# Side-chain replacements in a minibinder against a Lactobacillus M1 family aminopeptidase

Target aminopeptidase: MASNKFKVSSTKVNGIKINNYYYAGKSAKIYNQLAKQTAVDSIKLFTKKYGPYPYFELDLTESPFGSDTGGMEYSGLEDTFARKKAASKEDYDSVIENVSHEVAHQWFFNTVGNDEYTEPWLDEGMAEFSEDIIFDLCPINKIPKKYDETDTAYNGGKSFYSLLRYLMGEKKFDQAMWDYYQTYYLKQATGKDFIAIIKKHDNSKAVNDLIKRYISPKYLQ

Starting binder: SSSGRSARERRRIRESVVRRLMPIMFSPDISDEDRADLLAAMIQYLLNYGDFELLGELLAAVSQ

Structure prediction before any mutation:
Amino acid sequence: MASNKFKVSSTKVNGIKINNYYYAGKSAKIYNQLAKQTAVDSIKLFTKKYGPYPYFELDLTESPFGSDTGGMEYSGLEDTFARKKAASKEDYDSVIENVSHEVAHQWFFNTVGNDEYTEPWLDEGMAEFSEDIIFDLCPINKIPKKYDETDTAYNGGKSFYSLLRYLMGEKKFDQAMWDYYQTYYLKQATGKDFIAIIKKHDNSKAVNDLIKRYISPKYLQ
Amino acid sequence: SSSGRSARERRRIRESVVRRLMPIMFSPDISDEDRADLLAAMIQYLLNYGDFELLGELLAAVSQ
């Protein structure tokens, strides 16, 4: 058995039990408390922005490699992939970033499923965008001069959602995201499914141009 | 910068970190030693990023 290294800390929010499994160690209690606060904040905010979480429990597990970042990570295939090294020992922003990202996947992948290998902009891009919501960021406030100068499609997914929100306006964007989440609640969705929901709420040339240039023209057919 | 974030965005991230650490600072669930360690860590964090305005706000808050 794991000797005496794993600890568990539990809390509850919106009727959801959060179990946080972490390694004992120096300052481990502070990182665990930060992870719990972030999970609570994320559940509250994503429930408001996207819709209710369908399960009664959420488990967060500190990875053995997470001690380098000081963060809490959910164990799993995608959760252990591409761990980032901390820039400093006080990597508290990475804890908030990682926990909010993993909680966002409970909405976008575990509740509304998709093929993450062919359309990672649906779940991974939305999870990265949801980190910005948690940080109360508004990272894009004007249209770039050239849409074609996006990041790679997978790394550019966050920018797509930020620009989409800017073009649609926050109210219309939030309504579309609620519609998407409710429509595909506990189901699988494709990129075409998501885009059809967006176009139902905003079929402007600007939005269609964004989809074509940041994601793919195939979704406009 | 390393993440492509603006100075304003980096400041907002630091504010978010401080906001979430402050309740921990006053939690009855940590020892006085852990509380002192957390305060030292928060000070060092803000010093590492040169955010003296937020550092001043932190110090004012904990001295009340």

All structures and outcomes here are computed predictions, and real binding may differ.

## Trial 1: E9N+I13V

In the binder's first helix, E9 rests against target L137, and I13 against target D93, F135 and L137. Does E9N+I13V bind better than the starting design?

Prediction: Yes, and it becomes the current lead. N9 keeps L137 and hydrogen-bonds to the backbone of target C138, while V13 retains F135. The new bond may help, but neither replacement is tested alone.

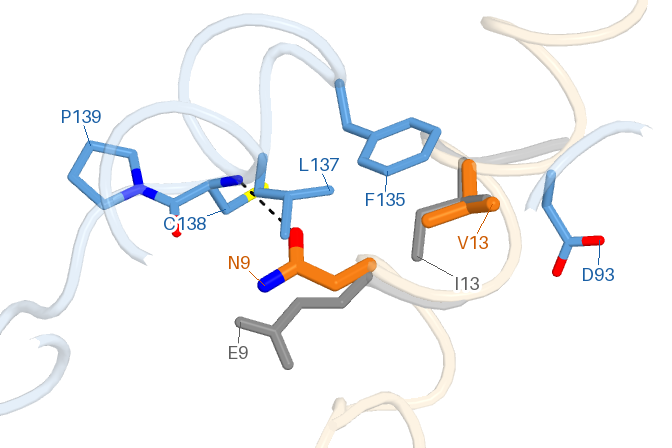
E9N+I13V near target F135, L137 and C138, with old side chains gray, new ones orange and target residues blue. In every panel, a dashed line is a polar contact in that particular model; a bond that most other predictions lack is treated as absent in the text.

## Trial 2: A7R

Binder A7, in the first helix, has no steady target contact. What verdict describes the effect of A7R on binding?

Prediction: Decline. R7 forms salt bridges with target E97, E131 and D132, but binder R5 loses its bridge to D132. The arginines may compete for one acidic patch.

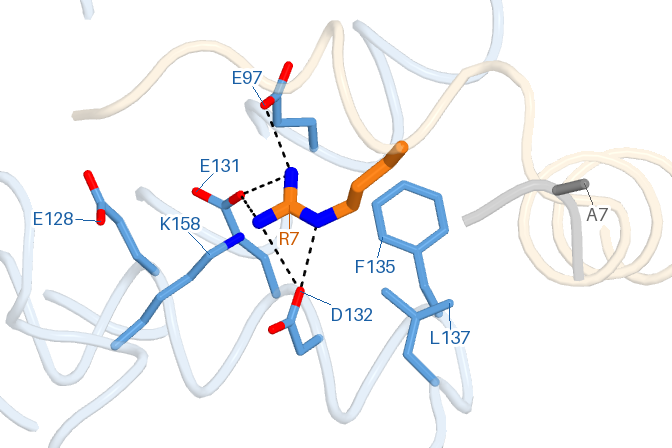
A7R near target E97, E131 and D132, with the old binder laid onto the new pose.

## Trial 3: V13A

Binder V13 lies against target F135. Does V13A count as stronger, weaker or unchanged?

Prediction: Much weaker. A13 still touches F135, but binder R5 loses target D132. A methyl group may be too small to seat the helix well.

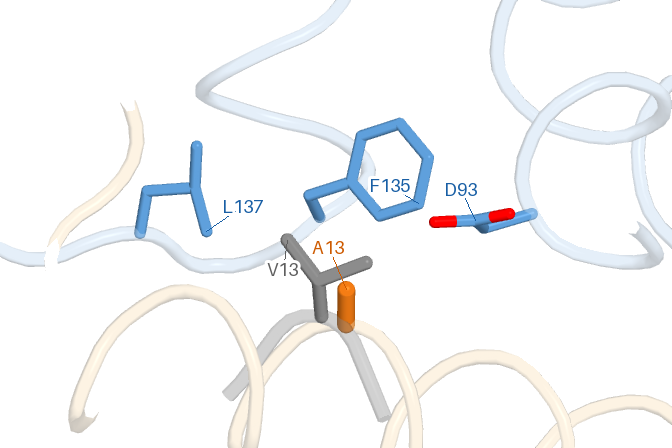
V13A beside target D93, F135 and L137.

## Trial 4: R20K

Binder R20, in the first helix, contacts target Q37 and I96, salt-bridges to D41 and hydrogen-bonds to the I134 backbone. Would one expect R20K to bind less well than the current lead?

Prediction: Yes, weaker binding is expected. K20 keeps the salt bridge but loses Q37 and I134. Arginine's broad guanidinium group apparently links partners that lysine's single amine cannot.

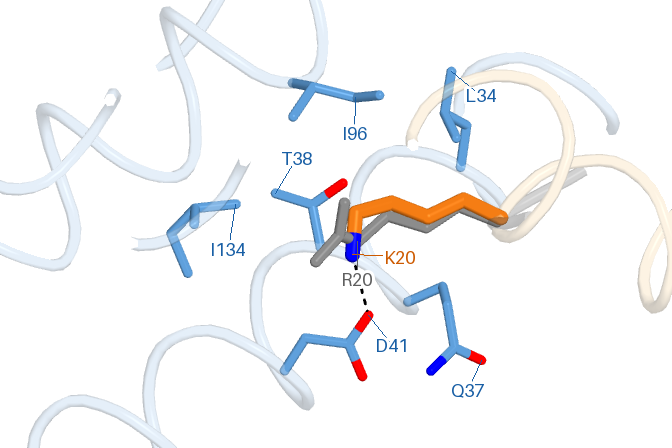
R20K among target Q37, D41, I96 and I134.

## Trial 5: L38I

Binder L38, in the second helix, meets target I30. Is there any binding penalty from L38I?

Prediction: None; it is a gain, and this variant becomes the current lead. I38 keeps I30, binder L21 now reaches it too, and binder R20 adds target Q33 and T38. The different branching may subtly reseat the helices.

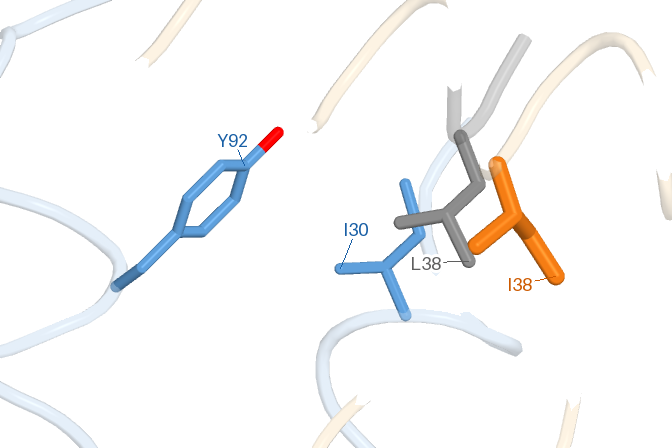
L38I near target I30 and Y92.

## Trial 6: R20Q+Y49F

Binder R20 links target D41 and I134, while Y49, in the second helix, leans on target K89 and hydrogen-bonds to its backbone. Is R20Q+Y49F a better binder than the current lead?

Prediction: No, it is far poorer, and the model cannot place it reliably. Glutamine lacks the charge and phenylalanine the hydroxyl, but this trial cannot separate their effects.

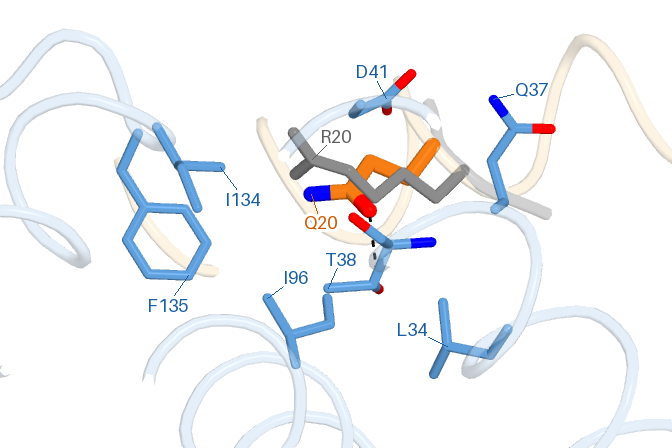
R20Q near target Q37, D41 and I134.

## Trial 7: A41L

Binder A41, in the second helix, only grazes target I30 and Y92. What does A41L do to binding?

Prediction: Decline. L41 packs against target K89 and Y92, but binder L21 loses target I30, and binder R20 loses Q33 and T38. The added bulk may nudge the first helix out of place.

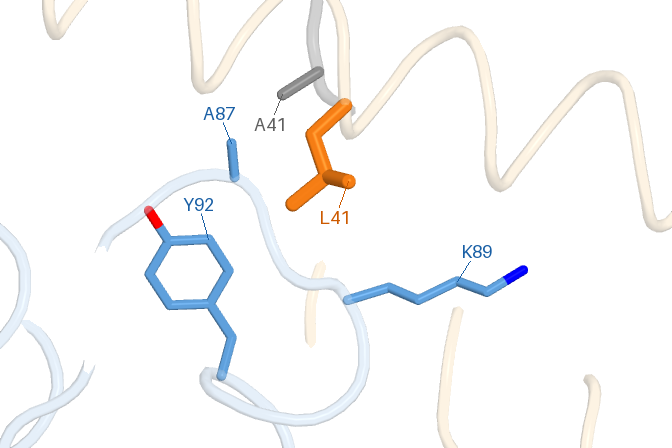
A41L near target K89 and Y92, with the old binder laid onto the new pose.

## Trial 8: Y49F

Binder Y49 touches target K89 and bonds to its backbone. Which bin fits Y49F alone: stronger, weaker or no change?

Prediction: No appreciable change. F49 merely brushes K89, so the hydrogen bond seems dispensable. This points to R20Q as the main cause of the loss in trial 6.

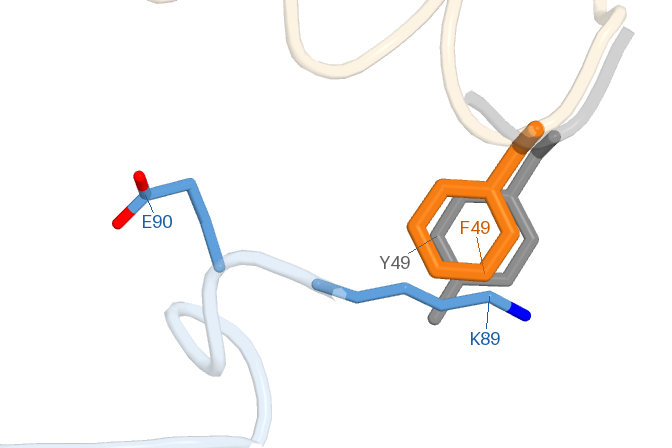
Y49F beside target K89 and E90.

## Trial 9: R20T+Y45K

Binder R20 pairs with target D41, and Y45, in the second helix, rests on target Y92. Should R20T+Y45K bind less well than the current lead?

Prediction: Yes, far less well, with no dependable binding arrangement. Threonine is short and neutral, and lysine removes an aromatic ring. Either or both could be responsible.

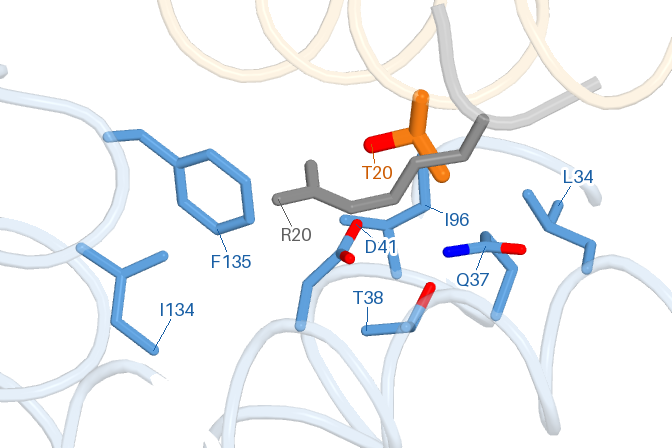
R20T near target D41, I96 and I134.

## Trial 10: R12L+R20L

Binder R12, in the first helix, salt-bridges to target D136, bonds to its backbone and contacts L137 and C138. Binder R20 holds target D41 and I134. Does R12L+R20L carry a penalty?

Prediction: Yes, a large one. L12 keeps only L137, and L20 packs against target L34, Q37 and I96 but loses D41 and I134. The missing polar links probably matter, though each replacement's share is unknown.

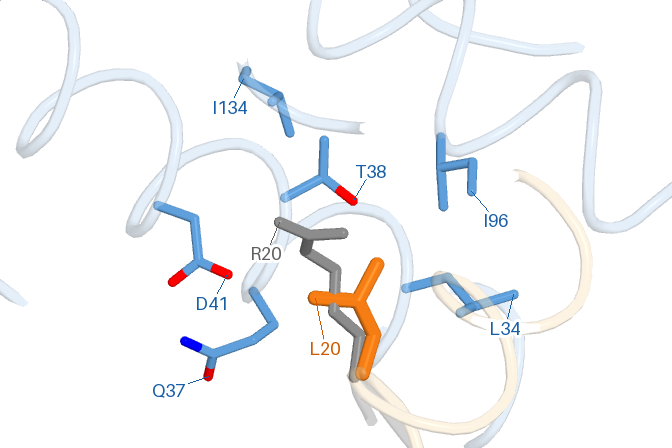
R20L among target L34, Q37, D41 and I96.

## Trial 11: Y49S

Binder Y49 lies along target K89, bonding to its backbone. Does Y49S improve on the current lead?

Prediction: No, they are on par. S49 makes no lasting target contact, suggesting that the ring also contributes little.

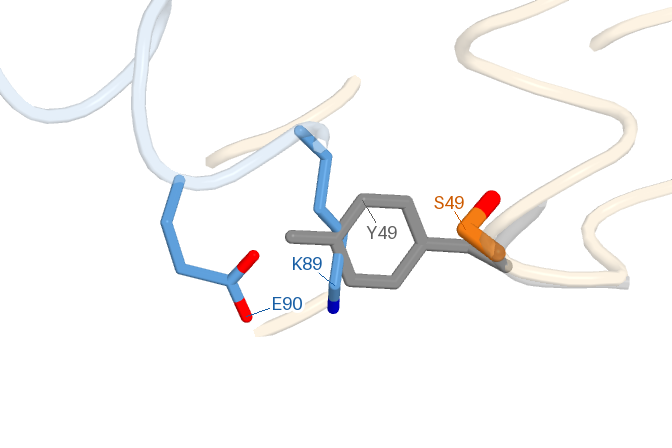
Y49S near target K89 and E90.

## Trial 12: L21R

Binder L21, in the first helix, nestles against target I30, Q33 and L34. Which verdict sums up the effect of L21R?

Prediction: Decline, and a steep one. No convincing pose emerges, probably because this largely nonpolar patch cannot accommodate a buried charge.

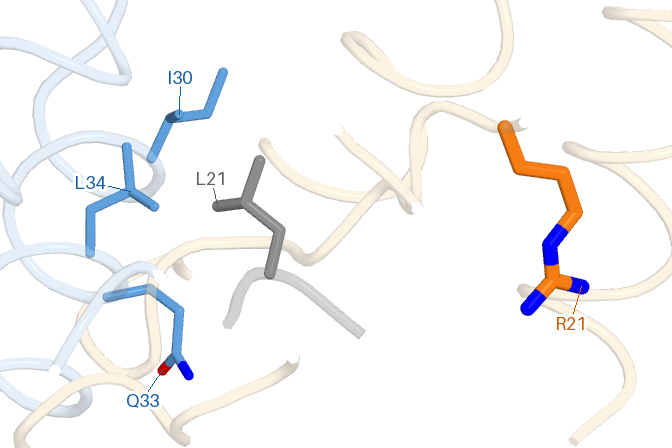
L21R near target I30, Q33 and L34, with the variant laid onto the earlier design's pose.

## Trial 13: R5L

Binder R5, in the opening loop, salt-bridges to target E97 and D132 and touches L137, close to the like-charged K158. Is R5L stronger, weaker or unchanged?

Prediction: Essentially unchanged. L5 just skims L137. Relief from repulsion may offset the lost bridges, which also makes their disruption a doubtful explanation for trials 2 and 3.

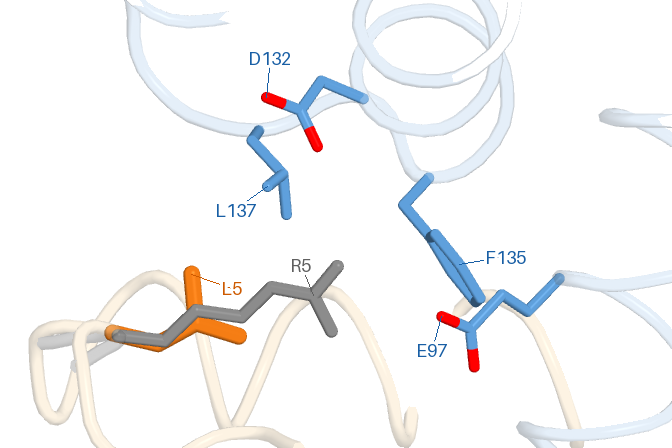
R5L near target E97, D132 and L137.

## Trial 14: R20M

Binder R20 packs against target Q37, T38 and I96 while bonding to D41 and I134. Would one anticipate weaker binding from R20M?

Prediction: Yes, far weaker. M20 preserves much of the packing but loses D41 and I134, and the binder shifts. A long nonpolar chain appears insufficient without arginine's charged tip.

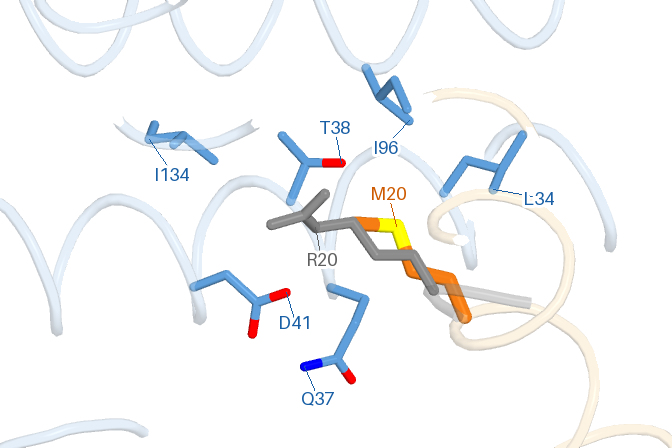
R20M among target Q37, T38, D41 and I96.

## Trial 15: R12H

Binder R12 grips target D136 through charge and a backbone bond, and touches L137 and C138. Is there a cost to R12H?

Prediction: Yes, a binding penalty. H12 retains only L137. Shorter and mostly uncharged, histidine seems unable to hold this acidic loop.

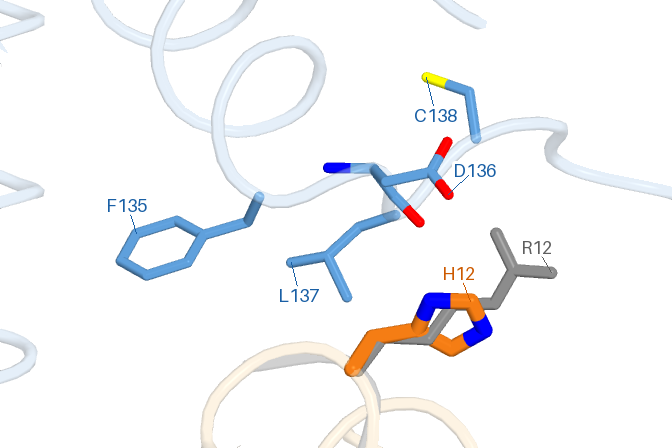
R12H beside target D136, L137 and C138.

## Trial 16: P23V

Binder P23, in the first helix, makes only glancing contact with target Q33 and Q37. Does P23V bind better than the current lead?

Prediction: Yes, and it becomes the current lead. V23 and binder I24 now pack against Q37. Valine also restores the backbone NH that proline lacks, which may steady the helix.

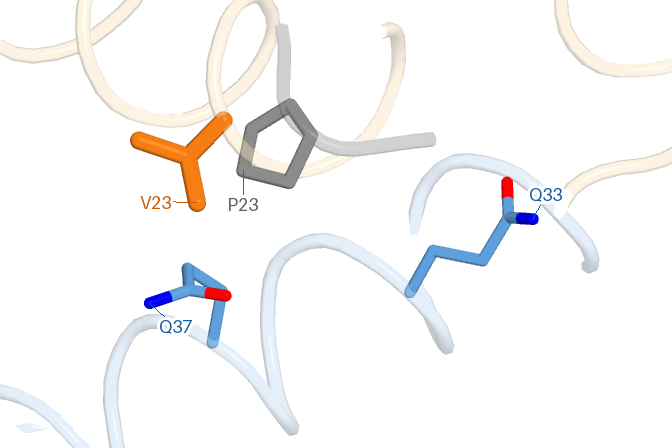
P23V beside target Q33 and Q37.

## The resulting design

The best design overall carries E9N+I13V+P23V+L38I. It is predicted to bind far better than the start, with a confidently modelled interface.

Final binder: SSSGRSARNRRRVRESVVRRLMVIMFSPDISDEDRADILAAMIQYLLNYGDFELLGELLAAVSQ

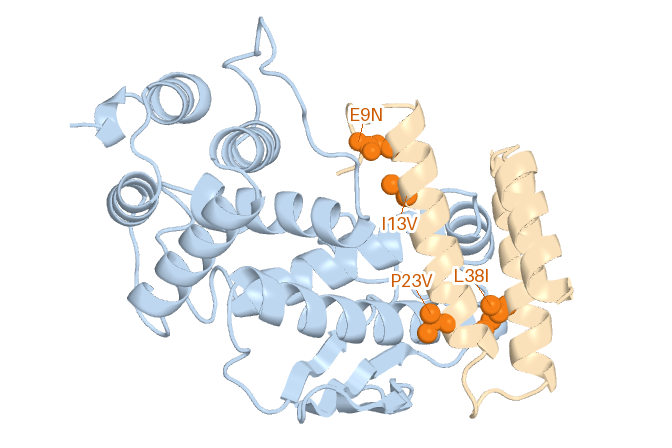
The whole final complex, with the target pale blue, the binder pale orange and side chains that differ from the start as orange spheres.

## What this target wants

The predictions favor a first helix anchored by binder R20, linking target D41 and the I134 backbone, and binder R12, holding target D136. Even lysine falls short at position 20.

They also favor nonpolar packing: more than alanine at binder position 13 against target F135, leucine at 21 against L34, valine at 23 against Q37, and isoleucine at 38 near I30. Asparagine at 9 is supported only together with valine at 13.

Binder positions 5 and 49 tolerate the replacements tried. The predictions argue against arginine at 7 or 21, leucine's bulk at 41, and giving up either anchoring arginine.